The binder covered a surface of glutamine amidotransferase where helices, strands and loops bring hydrophobic side chains together with charged groups and exposed backbone. All structures and binding outcomes described here were predicted by computation, not measured.

Target sequence: MQIAVALYPGFTALDAIGPYETLSPLPGAETVFVAEQAGPVRNDRGSLTLVAEKSFAEVTRPDIVIVPGAPPEAVEPHLQGGPLVDWLRTVDIASTWTTSVCTGSLLLAATGLLKGRRATSHWLSLDHLATFGVTPTGERVVFDHKYVTAAGVSSGIDMGLTLAGMIAGDRHAQAVQLLIEYDPQPPYDAGSPDKAPADLVEHFRTKGLPRG

Starting minibinder, 63 residues: MAFDPEEHFEFVRERVEAAADEFSREEYREWLEKYREMSERFEDDSEPRARRIGWLERLIDEL

Co-folded model of the target and the binder:
Amino acid sequence: MQIAVALYPGFTALDAIGPYETLSPLPGAETVFVAEQAGPVRNDRGSLTLVAEKSFAEVTRPDIVIVPGAPPEAVEPHLQGGPLVDWLRTVDIASTWTTSVCTGSLLLAATGLLKGRRATSHWLSLDHLATFGVTPTGERVVFDHKYVTAAGVSSGIDMGLTLAGMIAGDRHAQAVQLLIEYDPQPPYDAGSPDKAPADLVEHFRTKGLPRG
Amino acid sequence: MAFDPEEHFEFVRERVEAAADEFSREEYREWLEKYREMSERFEDDSEPRARRIGWLERLIDEL
Repeated sequence: MQIAVALYPGFTALDAIGPYETLSPLPGAETVFVAEQAGPVRNDRGSLTLVAEKSFAEVTRPDIVIVPGAPPEAVEPHLQGGPLVDWLRTVDIASTWTTSVCTGSLLLAATGLLKGRRATSHWLSLDHLATFGVTPTGERVVFDHKYVTAAGVSSGIDMGLTLAGMIAGDRHAQAVQLLIEYDPQPPYDAGSPDKAPADLVEHFRTKGLPRG
Repeated sequence: MAFDPEEHFEFVRERVEAAADEFSREEYREWLEKYREMSERFEDDSEPRARRIGWLERLIDEL
């Protein structure tokens, strides 16, 4: 089983690593980080680099595809088409699961694959997602057949555990959850627009996603 | 909505078949074998799992 994690300049690191930490333990799984060109890929904040061991041209038949999101300036250039969206369209033909985290669902939507389907994204990008003919749900993890989309950033951990359970069974997913101690006790209750202070929600609606 | 392995398999199979010009018969066989191996590795003792694996094996034999 091959798991392909896409990387592109300006990606949000936890969007890639959340699913990596939760899915790479799948029995017989081989995880590969993939970019347009093999080599170093720098994250949205500029302080972290992951190495793509393979190019898009070298990975054409992955079983699981994971697309991280990024700040708008790193996502928007791809939404008009190009090598990343073309690669996603190509690998989806034979993938068993095609997945995204955060604004990565905008990249999947740009392929046309999500048209007429239910999906989620970062909460600030749900309206943008809808412009692709997608029904946005705002849930943390959404399944529509083989398509799996997660909400903002940390939701990629939830997605990875859920998908691991669907593929390898509940006992496997529980073992992974326990091993990584995924039992969060957040010190604040502001992790969604329904819970956060209304003025903070309005601030981000006005200003948009922060730059990396 | 609860995950249904047969619905998932049918969806992915129909997607691959709709792109038949992109796939040789050998490539389709390899895809079916990968899907069967994934299903066999997972801890699922249910009757639906056994039926899914049996169906995948029949599809491979028909190629």

The calculation could not place the starting design on the target with confidence. Each mutant was made from, and compared with, the running best.

## Mutant 1: F23Y

F23Y, in the binder loop after helix 1, scored below the starting design. The mutation added a hydroxyl to an aromatic ring, but neither design had a reliable pose from which to read its effect.

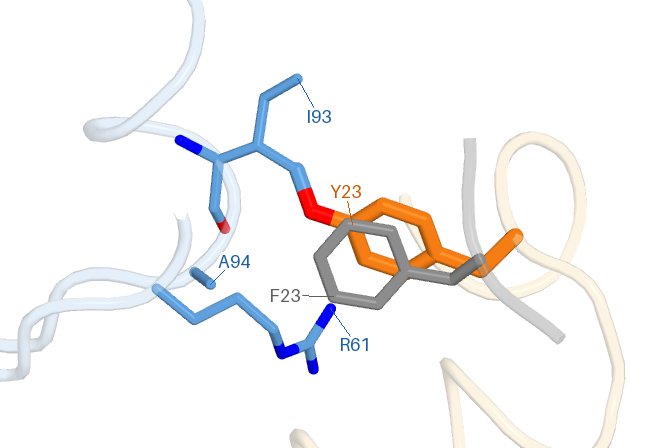
F23Y near target Arg61, Ile93 and Ala94, with the old side chain gray, the new one orange and target residues blue. Each close-up shows one of several predicted models, with close polar atoms joined by dashes; the discussion ignores those that don't recur across predictions.

## Mutant 2: F23Y, E27I

Pairing F23Y with E27I in helix 2 decreased predicted affinity. Isoleucine replaced a negative charge with a branched hydrocarbon. The binding mode remained uncertain, and the starting design was retained.

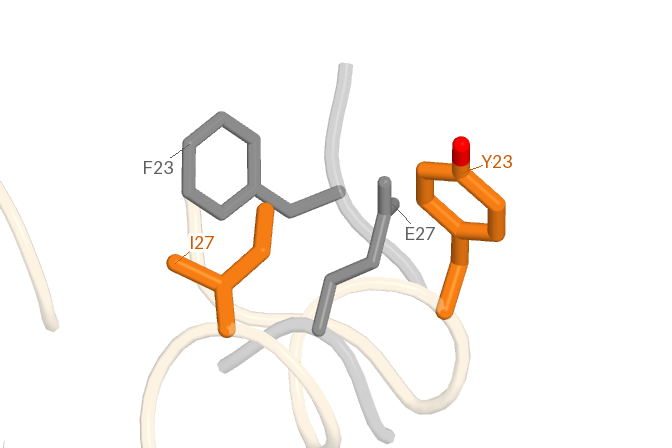
F23Y and E27I, with the old binder superimposed on the new pose and no target residue close enough to draw.

## Mutant 3: K34R

K34R, in helix 2, increased predicted affinity and became the running best. A well-defined pose emerged, in which binder Arg34 formed a salt bridge with target Asp63. A positive charge suits that acidic loop residue, although lysine is also positive, so charge alone did not explain the gain.

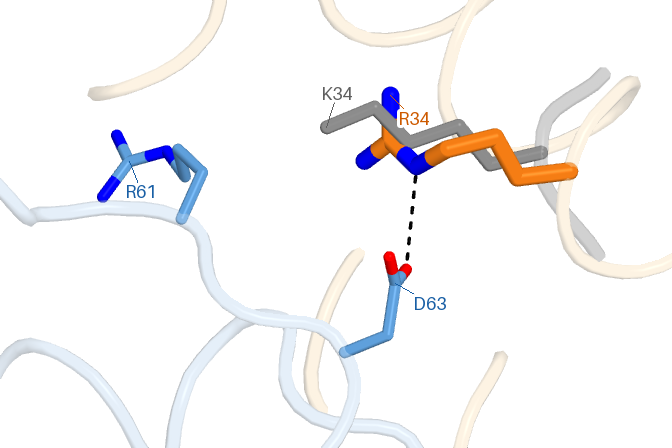
K34R beside target Arg61 and Asp63.

## Mutant 4: F11E, R34I, R41Q

Predicted binding was far weaker with F11E in helix 1 and R34I and R41Q in helix 2. Binder Phe11 had rested against target Arg117, His145, Lys146 and Tyr147. The binder's Arg34 had paired with target Asp63, and its Arg41 had hydrogen-bonded to the backbone of target Pro27. Losing the ring or either positive side chain could explain why no dependable pose remained.

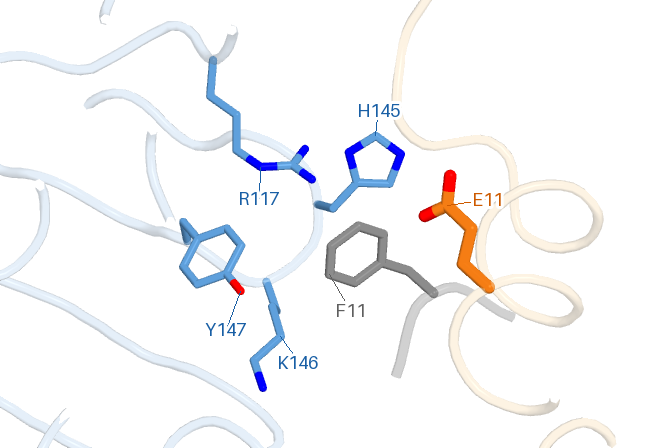
F11E superimposed on the earlier pose, with target Arg117, His145, Lys146 and Tyr147.

## Mutant 5: E7Y, E27D, Y35N

The calculation strongly disfavored E7Y in helix 1 combined with E27D and Y35N in helix 2, and the placement became uncertain. Binder Glu7 had only grazed target His145, whereas binder Glu27 had formed a salt bridge with target Arg61, and binder Tyr35 had lain against target Thr96. The shorter aspartate and asparagine may have failed to reach these partners, but no mutation was tested separately.

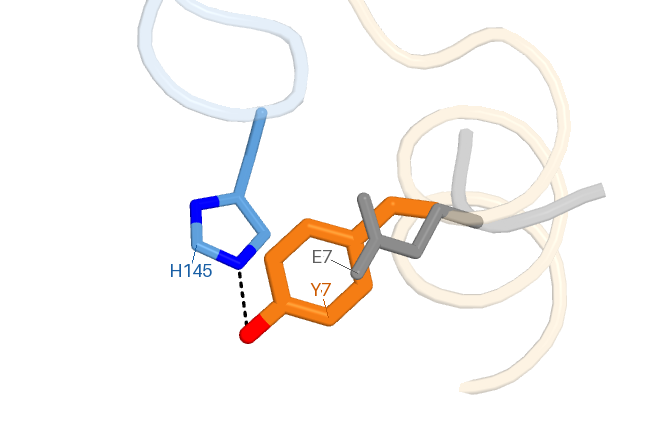
E7Y near target His145.

## Mutant 6: M1Y, F3T

M1Y and F3T, in the binder's N-terminal loop, sharply decreased predicted affinity and left no convincing pose. Binder Met1 had contacted target Val141, Phe143 and Thr162, while binder Phe3 had covered target Trp97 and Met166. Small, polar threonine probably covered this largely hydrophobic patch poorly, though the rigid tyrosine may also have fitted badly.

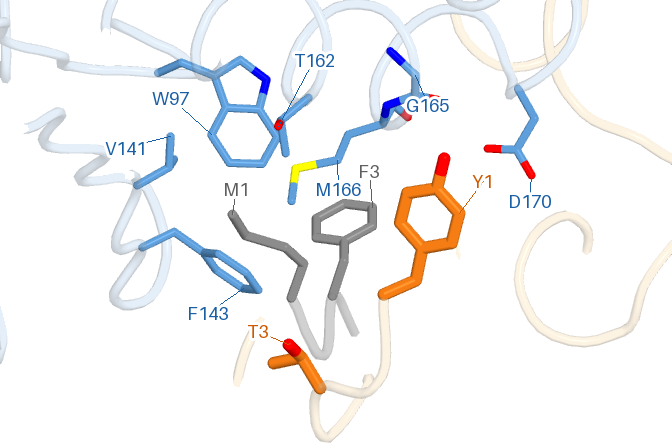
M1Y and F3T superimposed on the earlier pose, with target residues including Trp97, Val141, Phe143, Thr162 and Met166.

## Mutant 7: M38L

With M38L in helix 2, predicted binding was weaker. Binder Met38 had nestled against target Met1, Thr96 and Ile167, but the mutant could not be placed reliably. Both side chains are hydrophobic, which suggests that shape mattered: branched leucine lacks the reach and flexibility of methionine.

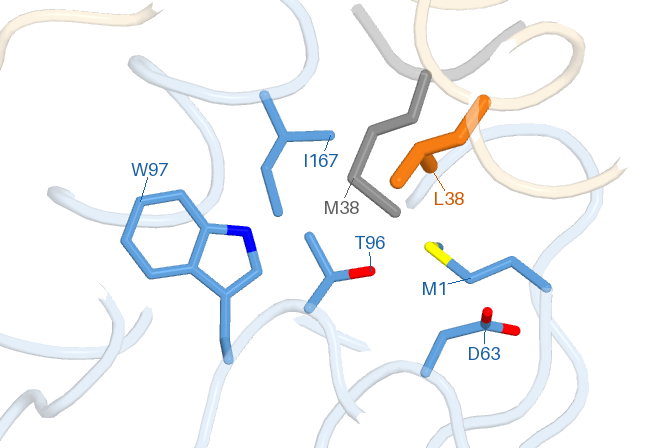
M38L among target Met1, Asp63, Thr96, Trp97 and Ile167.

## Mutant 8: F23D, R41F

The loop mutation F23D, together with R41F in helix 2, scored far below the running best and gave no settled pose. Binder Phe23 had packed against target Arg61, Ile93 and Ala94, a role ill suited to a small carboxylate. Phenylalanine at binder position 41 had no side-chain donor for the backbone of target Pro27. Either loss could have contributed.

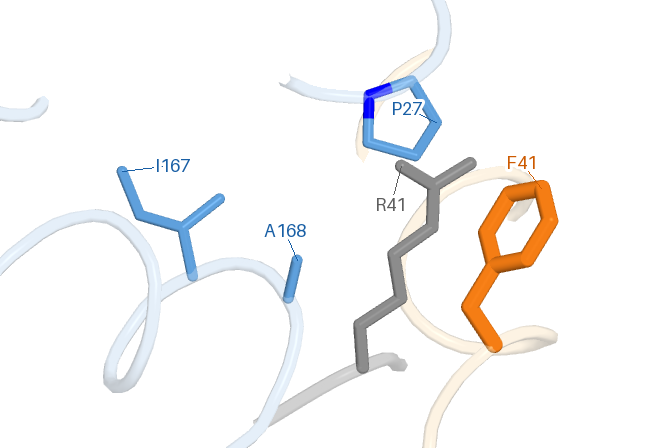
R41F superimposed on the earlier pose, with target Pro27, Ile167 and Ala168.

## Mutant 9: S39I, F42Y

The modelled interface improved with S39I and F42Y in helix 2, and both were carried forward. Binder Phe42 had contacted target Met166 and Ile167. Its replacement lay against target Met1, Pro27, Ile167 and Ala168 and hydrogen-bonded to the Pro27 backbone. Tyrosine plausibly suited this site by offering both a ring and a hydroxyl, although an indirect benefit from S39I, at a position without persistent target contact, could not be excluded.

Elsewhere, binder Arg15 gained packing against target Ile93, while binder Tyr35 and Met38 lost theirs against target Thr96 and Ile167, respectively.

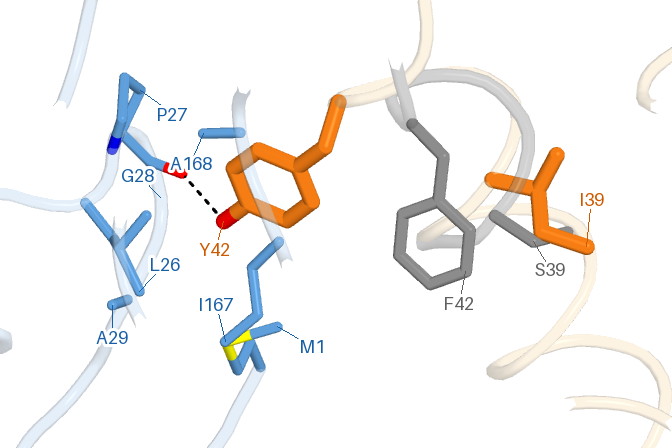
F42Y and S39I, with the old binder superimposed on the new pose near target residues including Met1, Pro27, Ile167 and Ala168.

## Mutant 10: A2S, R34K

A2S in the N-terminal loop and R34K in helix 2 left predicted affinity essentially unchanged, and neither was kept. Binder residue 2 only brushed target Phe143 in either form. Binder Arg34 by now made only marginal contact with target Arg61 and Asp63, whereas lysine hydrogen-bonded to the backbone of the former and formed a salt bridge with the latter. Loss of a backbone hydrogen bond between binder Glu22 and target Arg61 may have offset these gains.

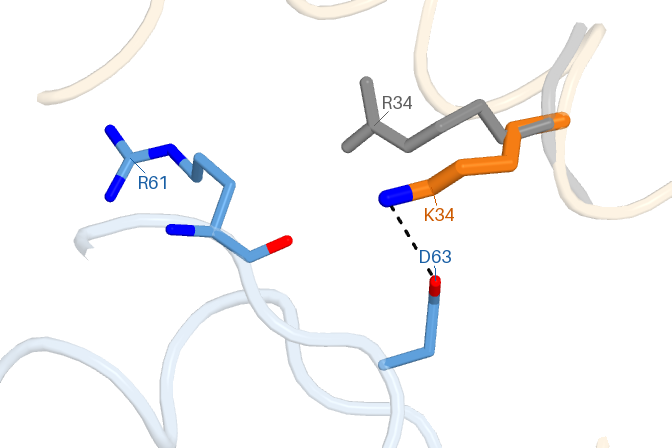
R34K beside target Arg61 and Asp63.

## Mutant 11: F11I, Y42S

Predicted affinity fell steeply with F11I in helix 1 and Y42S in helix 2. One aromatic ring was removed from the site around target His145 and Tyr147, and another from the site around target Pro27 and Ile167. The pose became unreliable, probably because smaller side chains left one or both surfaces poorly covered.

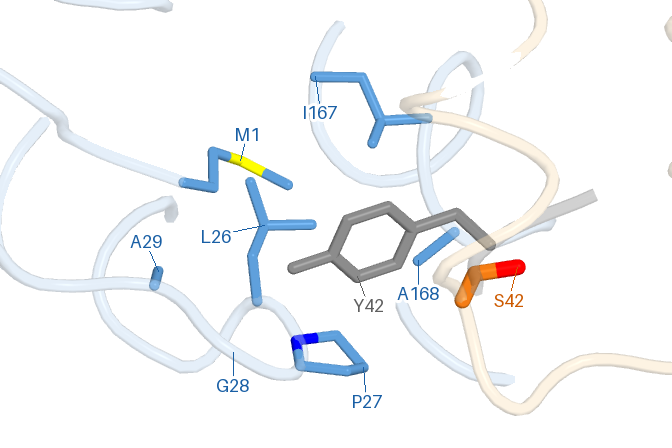
Y42S with target residues including Met1, Leu26, Pro27, Ile167 and Ala168.

## Mutant 12: A18G, R34K, R58E

A18G, R34K and R58E, in helices 1, 2 and 3 respectively, were favored by the calculation and entered the running best. Binder Lys34 packed against target Asp63 and restored the salt bridge, while binder positions 18 and 58 had no lasting target contact. As in mutant 10, binder Tyr42 gained contact with target Leu26 and binder Glu22 lost its hydrogen bond. Since R34K had brought no net gain in that combination, it could not take sole credit here.

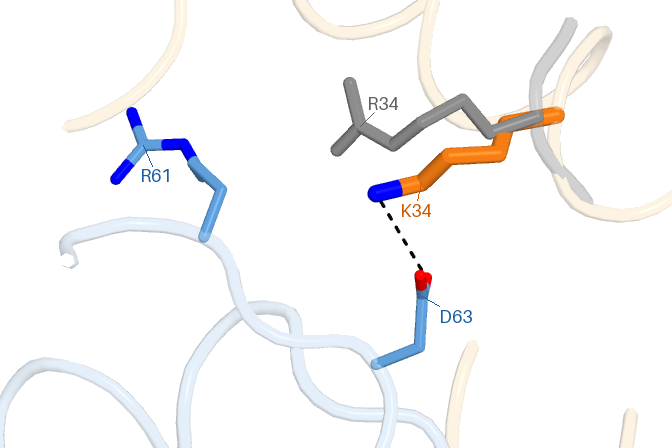
R34K with target Arg61 and Asp63.

## Mutant 13: E43D

E43D, in the loop after helix 2, made predicted binding much weaker. Binder Glu43 had skimmed target Ile167, and the shorter aspartate lightly touched both Ile167 and Ala168. Binder Glu22 also regained its backbone hydrogen bond with target Arg61. These contacts did not explain so large a decline.

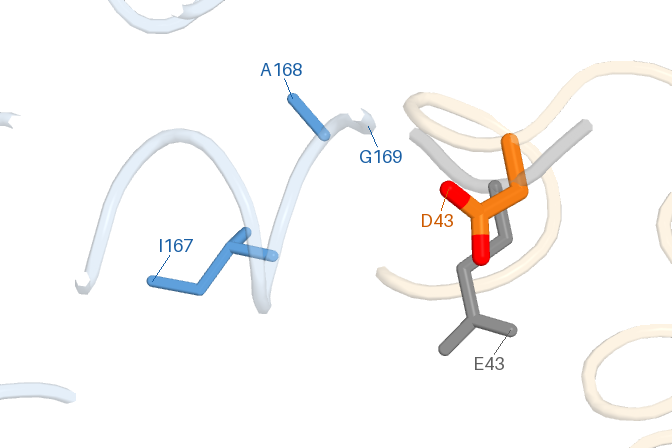
E43D near target Ile167, Ala168 and Gly169.

## Mutant 14: E6D, W55Y

E6D in helix 1 and W55Y in helix 3 together scored above the running best and were adopted. Neither position consistently touched the target before or after, although binder Met38 shifted its packing from target Thr96 to Asp63. The benefit of these conservative mutations was presumably indirect.

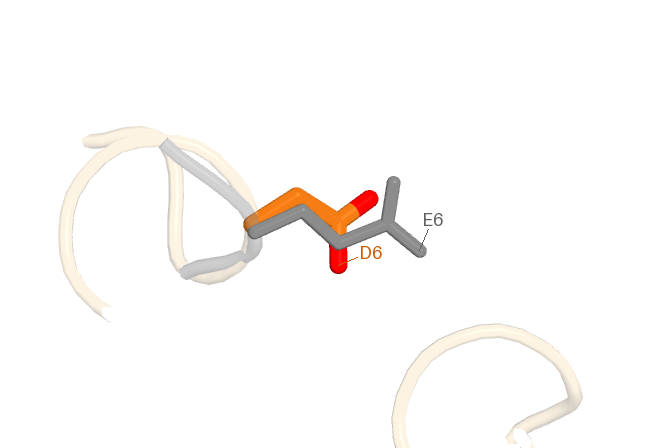
E6D, with no target residue close enough to draw.

## Mutant 15: F11N

The modelled interface deteriorated greatly with F11N in helix 1. Phenylalanine had spanned target Arg117, His145, Lys146 and Tyr147, whereas asparagine retained only His145. Binder Phe3 also lost its packing against target Trp97, and new contacts, including a hydrogen bond from binder His8 to that tryptophan, did not compensate. Consistent with mutants 4 and 11, this single mutation suggested that the site needed a broad nonpolar ring.

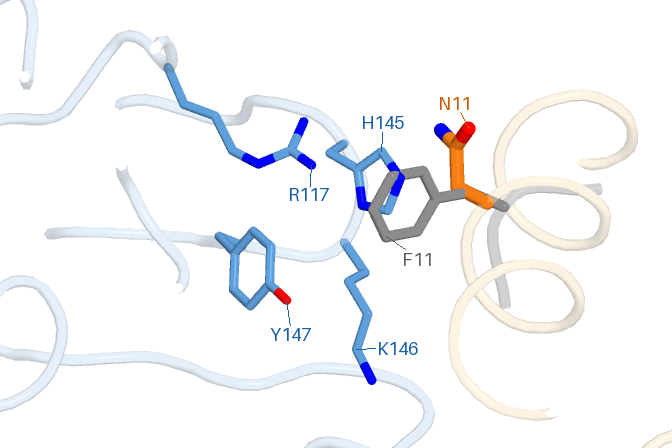
F11N against target Arg117, His145, Lys146 and Tyr147.

## Mutant 16: R15V, R41Y

R15V in helix 1 with R41Y in helix 2 was heavily disfavored by the calculation, and no trustworthy pose remained. Binder Arg15 had formed a salt bridge with target Asp92 and leaned on target Ile93, while binder Arg41 now scarcely reached target Pro27 and Gly28. Losing the Arg15 contacts was the likelier cause, even though valine removed a positive charge near target Lys146, but the two mutations were not separated.

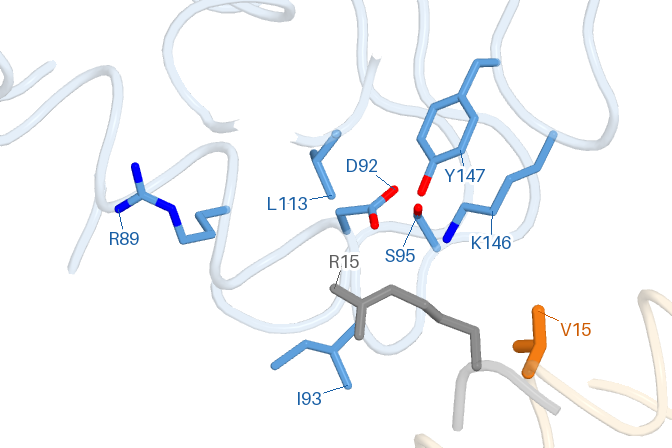
R15V superimposed on the earlier pose, with target residues including Asp92, Ile93 and Lys146.

## Mutant 17: W31N, Y35Q

W31N and Y35Q, both in helix 2, greatly decreased predicted affinity and left the binding mode unresolved. Binder Trp31 had hydrogen-bonded to the backbone of target Ala94, whereas binder Tyr35 had only slight contact with target Thr96. Asparagine can donate a hydrogen bond but may have been too short, and removing both aromatic side chains may have disturbed the binder's fold.

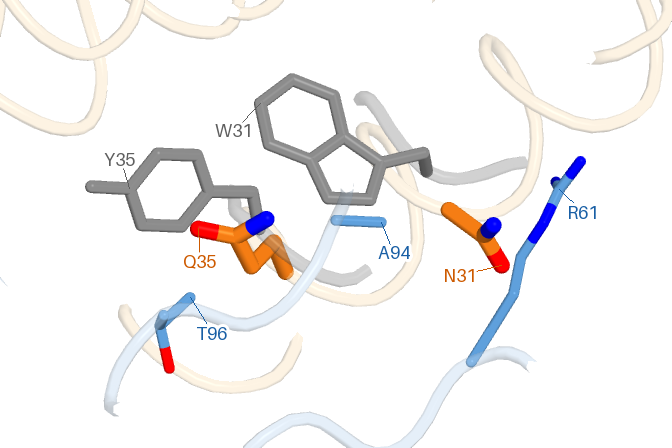
W31N and Y35Q superimposed on the earlier pose, with target Arg61, Ala94 and Thr96.

## The final design

Mutant 14 was the overall best, with far stronger predicted binding than the starting design. It carried E6D, A18G, S39I, F42Y, W55Y and R58E, with position 34 restored to lysine.

Final sequence: MAFDPDEHFEFVRERVEGAADEFSREEYREWLEKYREMIERYEDDSEPRARRIGYLEELIDEL

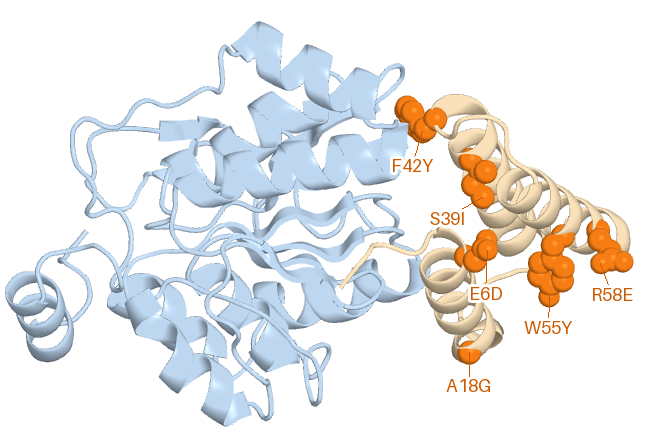
The final complex, with the target pale blue, the binder pale orange and side chains that differ from the start as orange spheres.

The predictions favored aromatic side chains spread across the interface. The clearest case was binder Phe11, against target Arg117 and His145 to Tyr147. Evidence also supported binder Phe3 on target Trp97, Phe143 and Met166, binder Phe23 on target Arg61, Ile93 and Ala94, and flexible binder Met38 beside target Met1. Binder Trp31 and Tyr42 supplied rings able to hydrogen-bond to the target backbone at Ala94 and Pro27.

Around this packing, the predictions favored complementary charges: binder Arg15 opposite target Asp92, binder Glu27 opposite target Arg61, and lysine or arginine at binder position 34 opposite target Asp63. Many of these assignments rested on combined mutations. The changes to avoid were those that replaced interface rings with small or polar side chains or removed salt bridges, along with the seemingly conservative M38L and E43D.